User: The target is the TPR_REGION domain-containing protein from Haemonchus placei.

Target sequence: MLILEIYIITALLHWADKISPDEIENIFFIGKTYDAMGNYINAKTYLDKVVSMSGNPDCAIECEYVEEAKQILSGPNYS

Starting binder: SSAAEKAVKVLLKIFEIALEPIMGSDPDSPAGKEISKELSDNKDDLESLEENGEDGEFVKEFNAKGISVESLKMILMALKQVRKAIEKKEKKQQ

In silico complex, binder last:
Amino acid sequence: MLILEIYIITALLHWADKISPDEIENIFFIGKTYDAMGNYINAKTYLDKVVSMSGNPDCAIECEYVEEAKQILSGPNYS
Amino acid sequence: SSAAEKAVKVLLKIFEIALEPIMGSDPDSPAGKEISKELSDNKDDLESLEENGEDGEFVKEFNAKGISVESLKMILMALKQVRKAIEKKEKKQQ
């Protein structure tokens, strides 16, 4: 994935967060994009935020994002 | 086809705006308003691209411009998040 494409993706996702903050799907994709970039500091910030949303009692779809975030955070880059 | 061509032009225009200086990251900036207008004006074409973006014709046209299928999927997902955010903001204001 080219650096330019990653920049565009990141800009669009942050825009979405400015328009409607704290949407779990969007926060997850911000974190995943930073992880793909190798920006693990920012990736951890957003993936930790996704995991903190695990207290939602109605979490069928959101649980999938939380579980994937936990899987990424358990990887070697986040020890 | 004509729909695929329109969708490619919209994406290239969004890329051009997003490549402008940092001011394009603010939804209320002139660049941000221009992108929001492009998303609104071309909603049907972008939704068609999301549904048919893996068709060989769309993929060939984007590959000719140096955009991989993986990158295209992520760009369309990012655009989807912007559209959903706009819809949710409008819902809260009703």
């Amino acid at each position: 994935m080219l650096i330019l494409e990653i920049y565009i993706i990141t800009a669009l996702l942050h825009w979405a967060d400015k328009i409607s903050p704290d949407e779990i799907e969007n926060i997850f994709f911000i974190g995943k994009t930073y992880d793909a970039m190798g920006n693990y500091i920012n990736a951890k910030t957003y993936l930790d935020k996704v995991v903190s949303m695990s207290g939602n009692p109605d979490c069928a779809i959101e649980c999938e994002y939380v579980e994937e975030a936990k899987q990424i955070l358990s990887g070697p880059n986040y020890s | 086809s004509s729909a695929a061509e329109k969708a490619v032009k919209v994406l290239l225009k969004i890329f051009e705006i997003a490549l402008e200086p940092i001011m394009g990251s603010d939804p209320d900036s002139p660049a941000g308003k221009e992108i929001s207008k492009e998303l609104s004006d071309n909603k049907d074409d972008l939704e068609s691209l999301e549904e048919n973006g893996e068709d060989g014709e769309f993929v060939k046209e984007f590959n000719a411009k140096g955009i991989s299928v993986e990158s295209l999927k992520m760009i369309l997902m990012a655009l989807k998040q912007v559209r959903k955010a706009i819809e949710k903001k409008e819902k809260k204001q009703q």

Model: Every structure and outcome here comes from a prediction model, with no binding measured.

User: If the starting binder acquires K84R+A85P+K88A, which way does binding move?

Model: Sharply downward, most likely. In the binder's fourth helix, Lys84 and Lys88 form salt bridges with target Glu25 and Glu23, while Ala85 rests against target Ala16, Ile19 and Ser20. The variant cannot be placed reliably on the target. Proline may disrupt the helix, and alanine cannot form a salt bridge, but these effects are not separated.

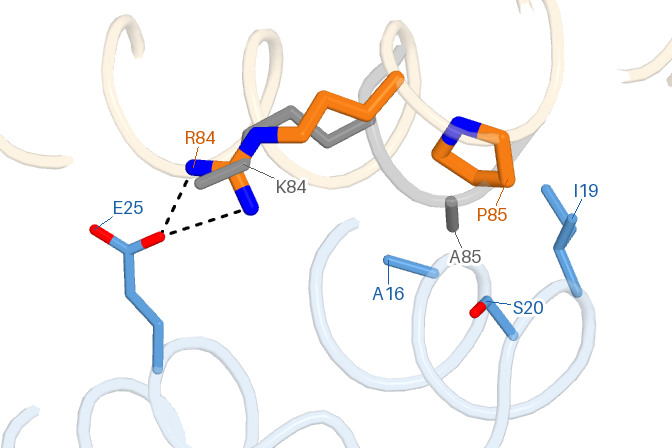
A85P and K84R near target Ala16, Ile19, Ser20 and Glu25, with old side chains gray, new ones orange and target residues blue. The close-ups each come from a single predicted structure, whose polar contacts are dashed; the description keeps to bonds found in a majority of the models.

User: After A78D+K84L, does it bind more or less avidly?

Model: Far less avidly, the model suggests, again with no trustworthy placement. Binder Ala78 sits against target Ile9, Leu12 and Leu13, where burying aspartate's charge is probably costly. Leu84 also gives up the charge that pairs with target Glu25.

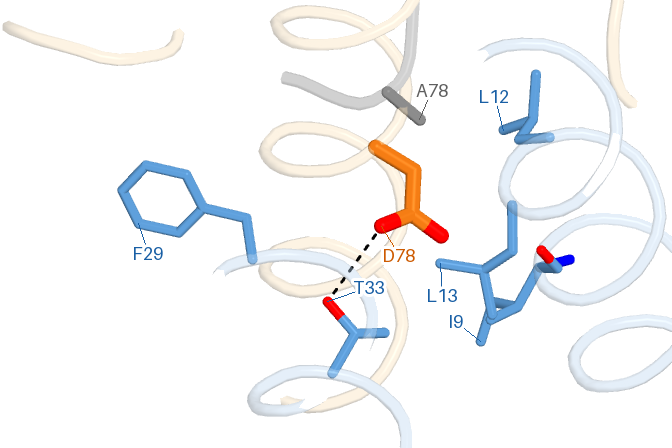
A78D with target Ile9, Leu12, Leu13, Phe29 and Thr33.

User: Should F15S+I86K be considered a downgrade or an upgrade?

Model: Essentially a lateral move in predicted binding, so the parent stays. In the binder's first helix, Ser15 keeps phenylalanine's contact with target Ile8 and adds Leu4, while Lys86 meets target Ile19 as isoleucine does. Binder Leu19 and Ser25 lose their contacts. Neither original hydrophobic side chain seems essential.

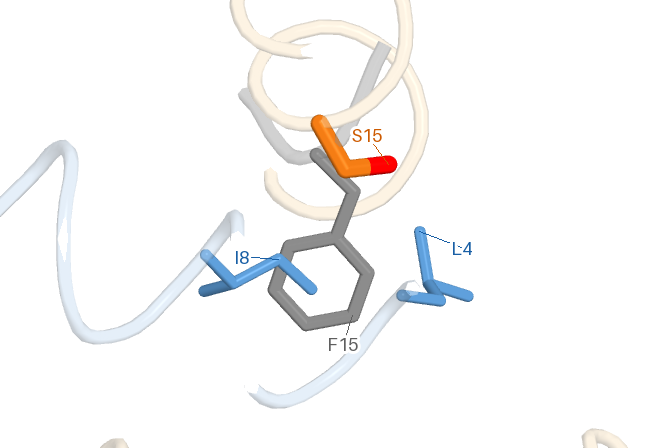
F15S near target Leu4 and Ile8, with the old binder laid onto the new pose.

User: Identify the impact of F15M+L19K on binding strength.

Model: Predicted strength increases, and this becomes the parent. Binder Met15 takes over the contact with target Ile8, and Lys19 the one with target Leu4. Methionine is flexible and lysine has a hydrocarbon stem, so both can lie against aliphatic residues, but the unchanged partners do not explain the gain.

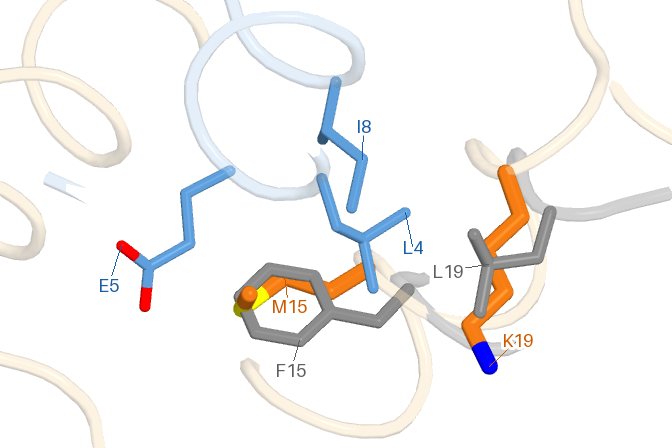
L19K and F15M with target Leu4, Glu5 and Ile8.

User: Tighter or looser after S36G+A78G+K84V?

Model: Looser, by prediction. Without alanine's methyl, binder Gly78 leaves target Ile9 and only grazes Leu12 and Leu13. Val84 loses the salt bridge to target Glu25, though binder Lys80 picks one up. Position 36 stays marginal to target Trp15. Thinner packing and two helix-loosening glycines may both contribute.

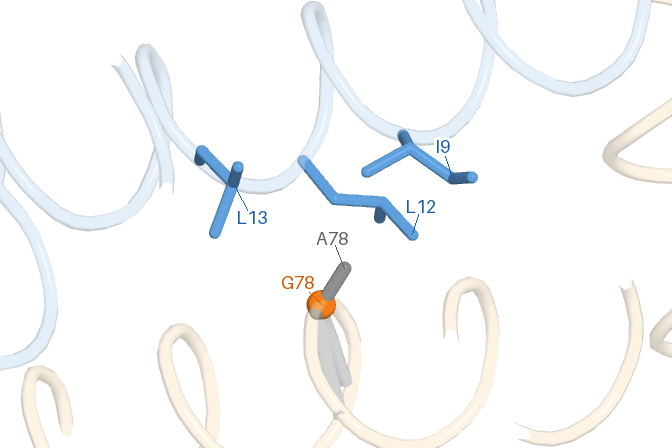
A78G with target Ile9, Leu12 and Leu13.

User: Which direction does binding take if the parent acquires G32L+Q81I?

Model: Probably nowhere; the prediction stays flat, and the parent is kept. Binder Leu32 now leans on target Trp15, which glycine hardly reaches. Ile81 keeps glutamine's neighbors and adds target Phe29, but cannot keep its hydrogen bond to Glu25. Binder Ile22 and Met23 gain target Ala11, while Pro27 loses target Trp15 and Ile19. Gains and losses may cancel.

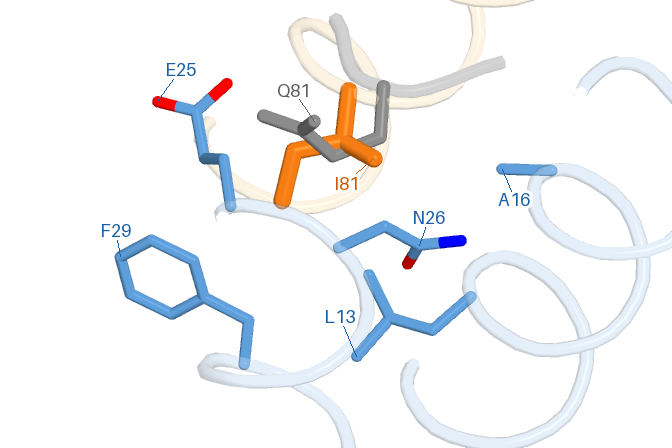
Q81I with target Leu13, Ala16, Glu25, Asn26 and Phe29.

User: Does I67L+A78L make it bind more or less avidly?

Model: Less avidly, the prediction says. Binder loop position 67 remains peripheral to target Glu5. Leu78 meets the same target residues as alanine, but binder Met77 and Gln81 both lose target Leu13, and Gln81 trades Asn26 for Phe29. The larger side chain may be wedging its neighbors away.

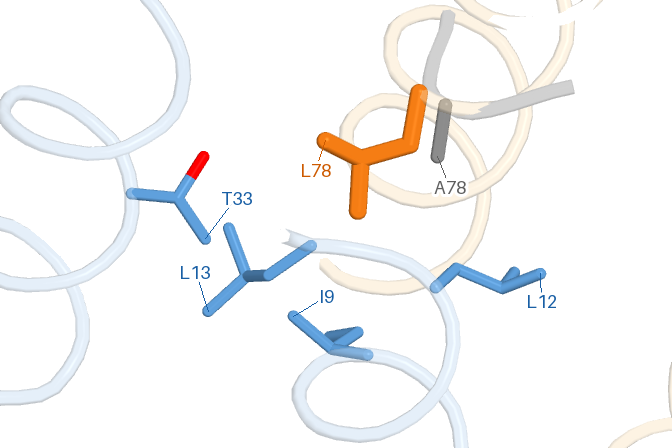
A78L with target Ile9, Leu12, Leu13 and Thr33.

User: Is D26V+A78V a downgrade or an upgrade from the parent?

Model: A large predicted downgrade. Binder loop position 26 only brushes target Trp15, before and after. Val78 retains alanine's partners, yet binder Met77 loses target Leu13 and Gln81 loses target Asn26. Valine's branching may suit this snug helical site poorly, though the contacts hardly account for so large a drop.

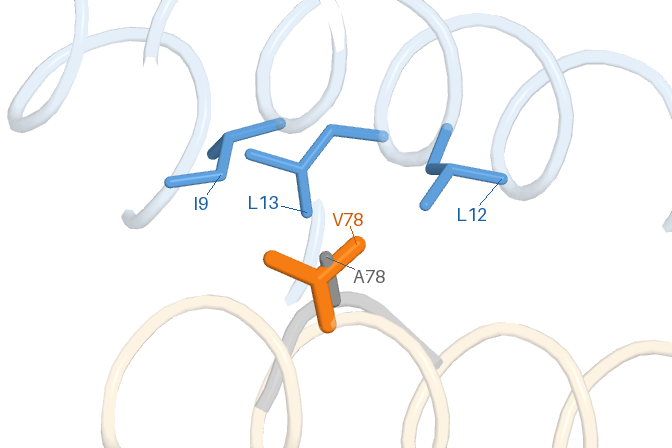
A78V with target Ile9, Leu12 and Leu13.

User: What is the impact of S71T+M77Q+I86L on binding strength?

Model: It increases in the model, and all three mutations carry forward. Binder Thr71 stays against target Glu5 without serine's hydrogen bond. Gln77 keeps methionine's contact with target Phe29 but not Leu13, and Leu86 still meets target Ile19. The contacts offer no explanation; leucine's greater preference for helices is one possibility.

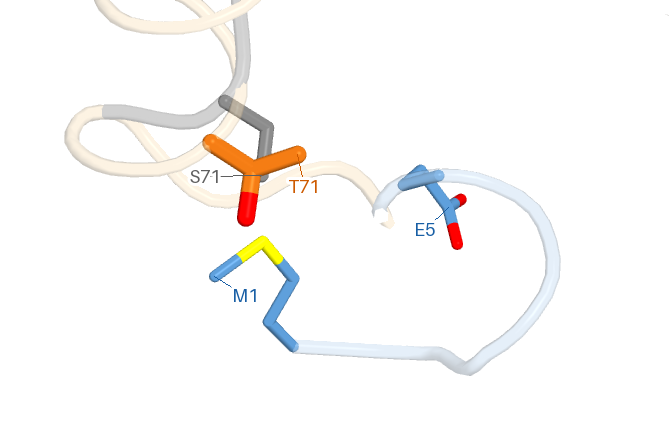
S71T with target Met1 and Glu5.

User: Tighter or looser with A18Y+K19I+V82I?

Model: Looser is the prediction. Binder Ala18 fits against target Ile8 and Leu12, whereas Tyr18 finds no lasting partner, perhaps for lack of room. Binder Ile19 exchanges target Leu4 for Leu12. Ile82 adds target Ala16 to valine's Leu12 and Trp15, but binder Ala78 loses target Ile9. The extra bulk may unsettle the fit.

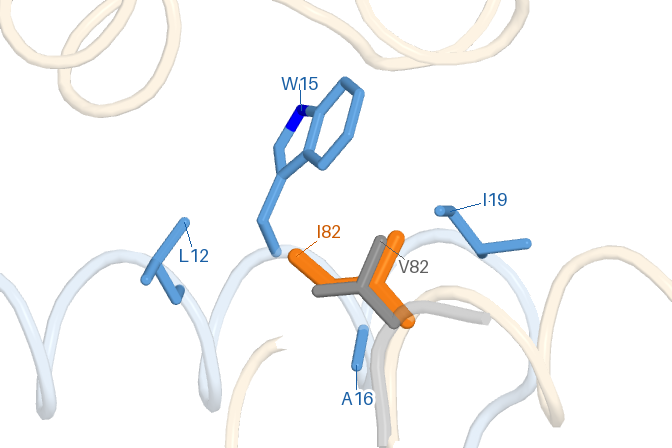
V82I with target Leu12, Trp15, Ala16 and Ile19.

User: Suppose the parent acquires M23Y+Q81H+L86W. Where does binding go?

Model: Steeply downward, most likely. Binder Tyr23 loses methionine's loop contact with target Trp15. His81 reaches target Phe29 but drops the hydrogen bond to Glu25, and Trp86 finds only target Ile19, as leucine does. Binder Met74 and Ala78 each lose a partner too. Three rigid rings may be hard to accommodate.

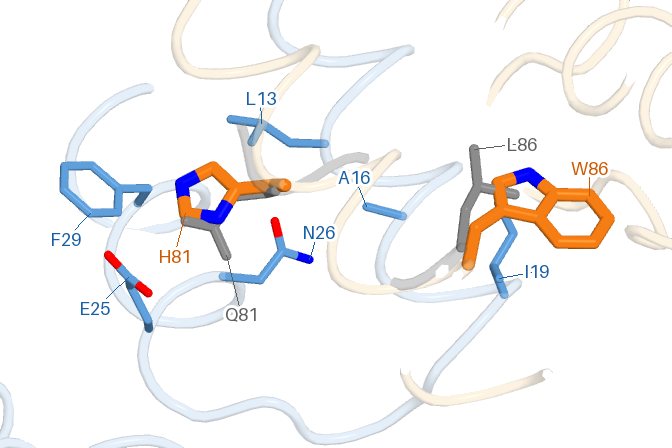
Q81H and L86W with target Leu13, Ala16, Ile19, Glu25, Asn26 and Phe29.

User: More or less avid binding after K19V+I75Y+Q81H?

Model: Much less avid, the model indicates. Binder Val19 falls almost out of reach of target Leu4 and Ile8, which lysine covers. Tyr75 adds target Leu12 to Ile9, while binder Ala18 loses that leucine. His81 again lacks the bond to target Glu25, but so does the tolerated Ile81, so that loss alone is an unlikely cause.

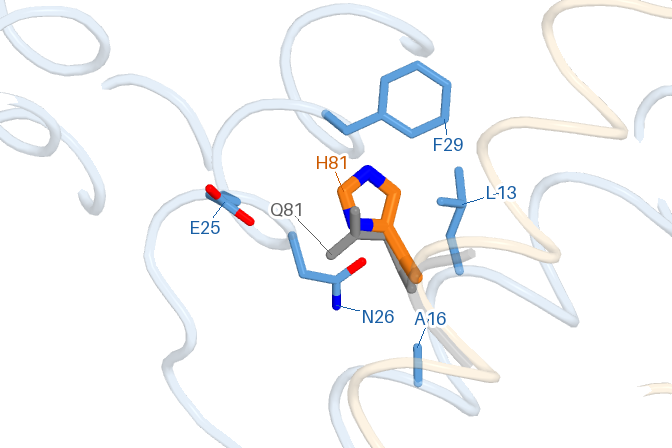
Q81H with target Leu13, Ala16, Glu25, Asn26 and Phe29.

User: Does P21L+Q81N count as a downgrade or an upgrade?

Model: A predicted upgrade, and the new parent. Binder Pro21 just skims target Tyr7, whereas Leu21 hydrogen-bonds to it through the backbone and nestles against Ala11, Leu12 and Trp15. The shorter Asn81 bonds to target Asn26 instead of Glu25, which binder Gln77 takes over. Binder Asp26 gains a backbone hydrogen bond with target Trp15. Both loop anchoring and the rearranged bonds could help.

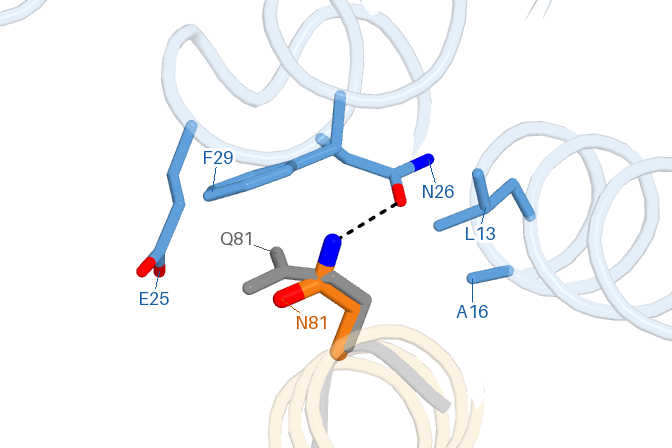
Q81N with target Leu13, Ala16, Glu25, Asn26 and Phe29.

User: Identify the effect of A18I+A78N on binding strength.

Model: Predicted strength decreases greatly. Binder Ile18 adds target Ile8 to Leu12, but binder Lys19 loses Ile8, and Leu21 loses target Ala11 and Leu12. Asn78 keeps only target Leu13, giving up Leu12. Crowding at 18 and a polar amide on a greasy surface are both plausible causes.

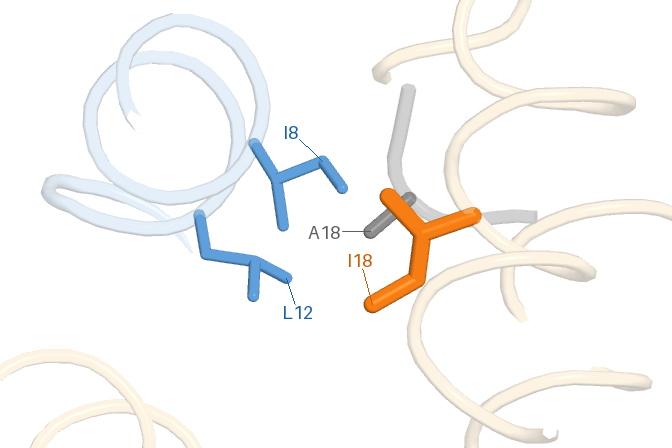
A18I with target Ile8 and Leu12.

User: Tighter or looser after L21Q+K80E?

Model: Far looser, as modelled. Binder Gln21 holds none of leucine's contacts, and Asp26 loses its backbone bond with target Trp15. Lys80 is only at the fringe of target Glu25, and Glu80 has no stable contact and might repel it. The result fits a need for a hydrophobic loop anchor, without isolating it.

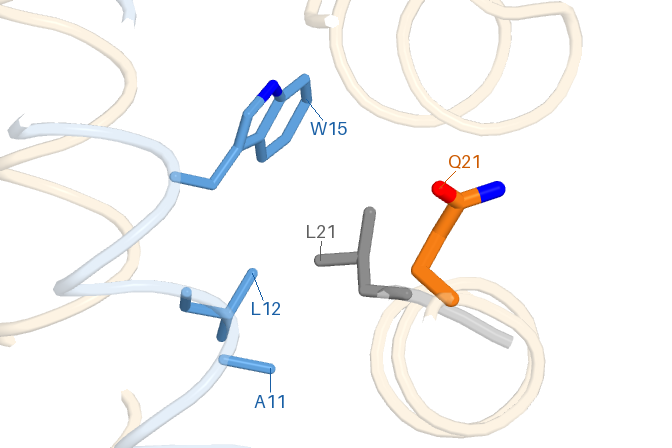
L21Q with target Ala11, Leu12 and Trp15.

User: If the parent acquires G24S+A78G, which way does binding move?

Model: Downward, most likely. Binder Ser24 loses glycine's faint touch on target Lys18, and Gly78 retreats from target Leu12 and Leu13. Binder Leu21 also lets go of target Tyr7, Ala11 and Leu12, although Ile22 picks up Tyr7. A shifted loop and a gap at 78 may share responsibility.

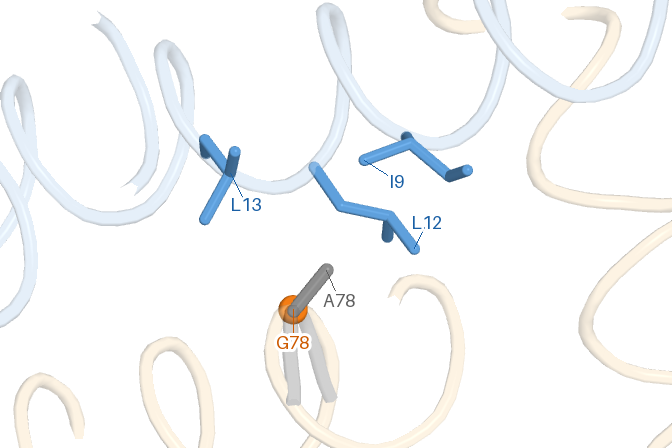
A78G with target Ile9, Leu12 and Leu13.

User: Which design comes out best, and what does this target want?

Model: The best carries F15M+L19K+P21L+S71T+M77Q+Q81N+I86L. It has a confidently modelled interface and is predicted to bind far better than the start.

Final sequence: SSAAEKAVKVLLKIMEIAKELIMGSDPDSPAGKEISKELSDNKDDLESLEENGEDGEFVKEFNAKGISVETLKMILQALKNVRKALEKKEKKQQ

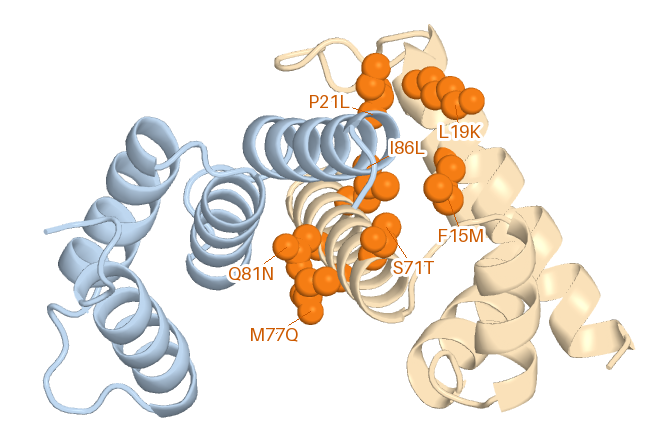
The final complex, with the target pale blue, the binder pale orange and side chains that differ from the start as orange spheres.

The predictions favor covering the target's hydrophobic stretch from Ile8 to Ile19 with closely fitting side chains. The binder's fourth helix supplies Met74, Ile75, Ala78, Leu79, Val82, Ala85 and Leu86. Its first helix adds Met15, a small Ala18 and a long Lys19, and its loop sets Leu21 against target Ala11, Leu12 and Trp15.

Along the polar edge, they favor binder amides at 77 and 81 for target Glu25 and Asn26, and lysines at 84 and 88 for target Glu25 and Glu23.

Alanine looks best at binder position 78, since every variant with something smaller, larger or polar there fares worse. The predictions also discourage bulk at 18, glutamine at 21, histidine at 81 and proline at 85. Because mutations always come in groups, each of these preferences is an inference.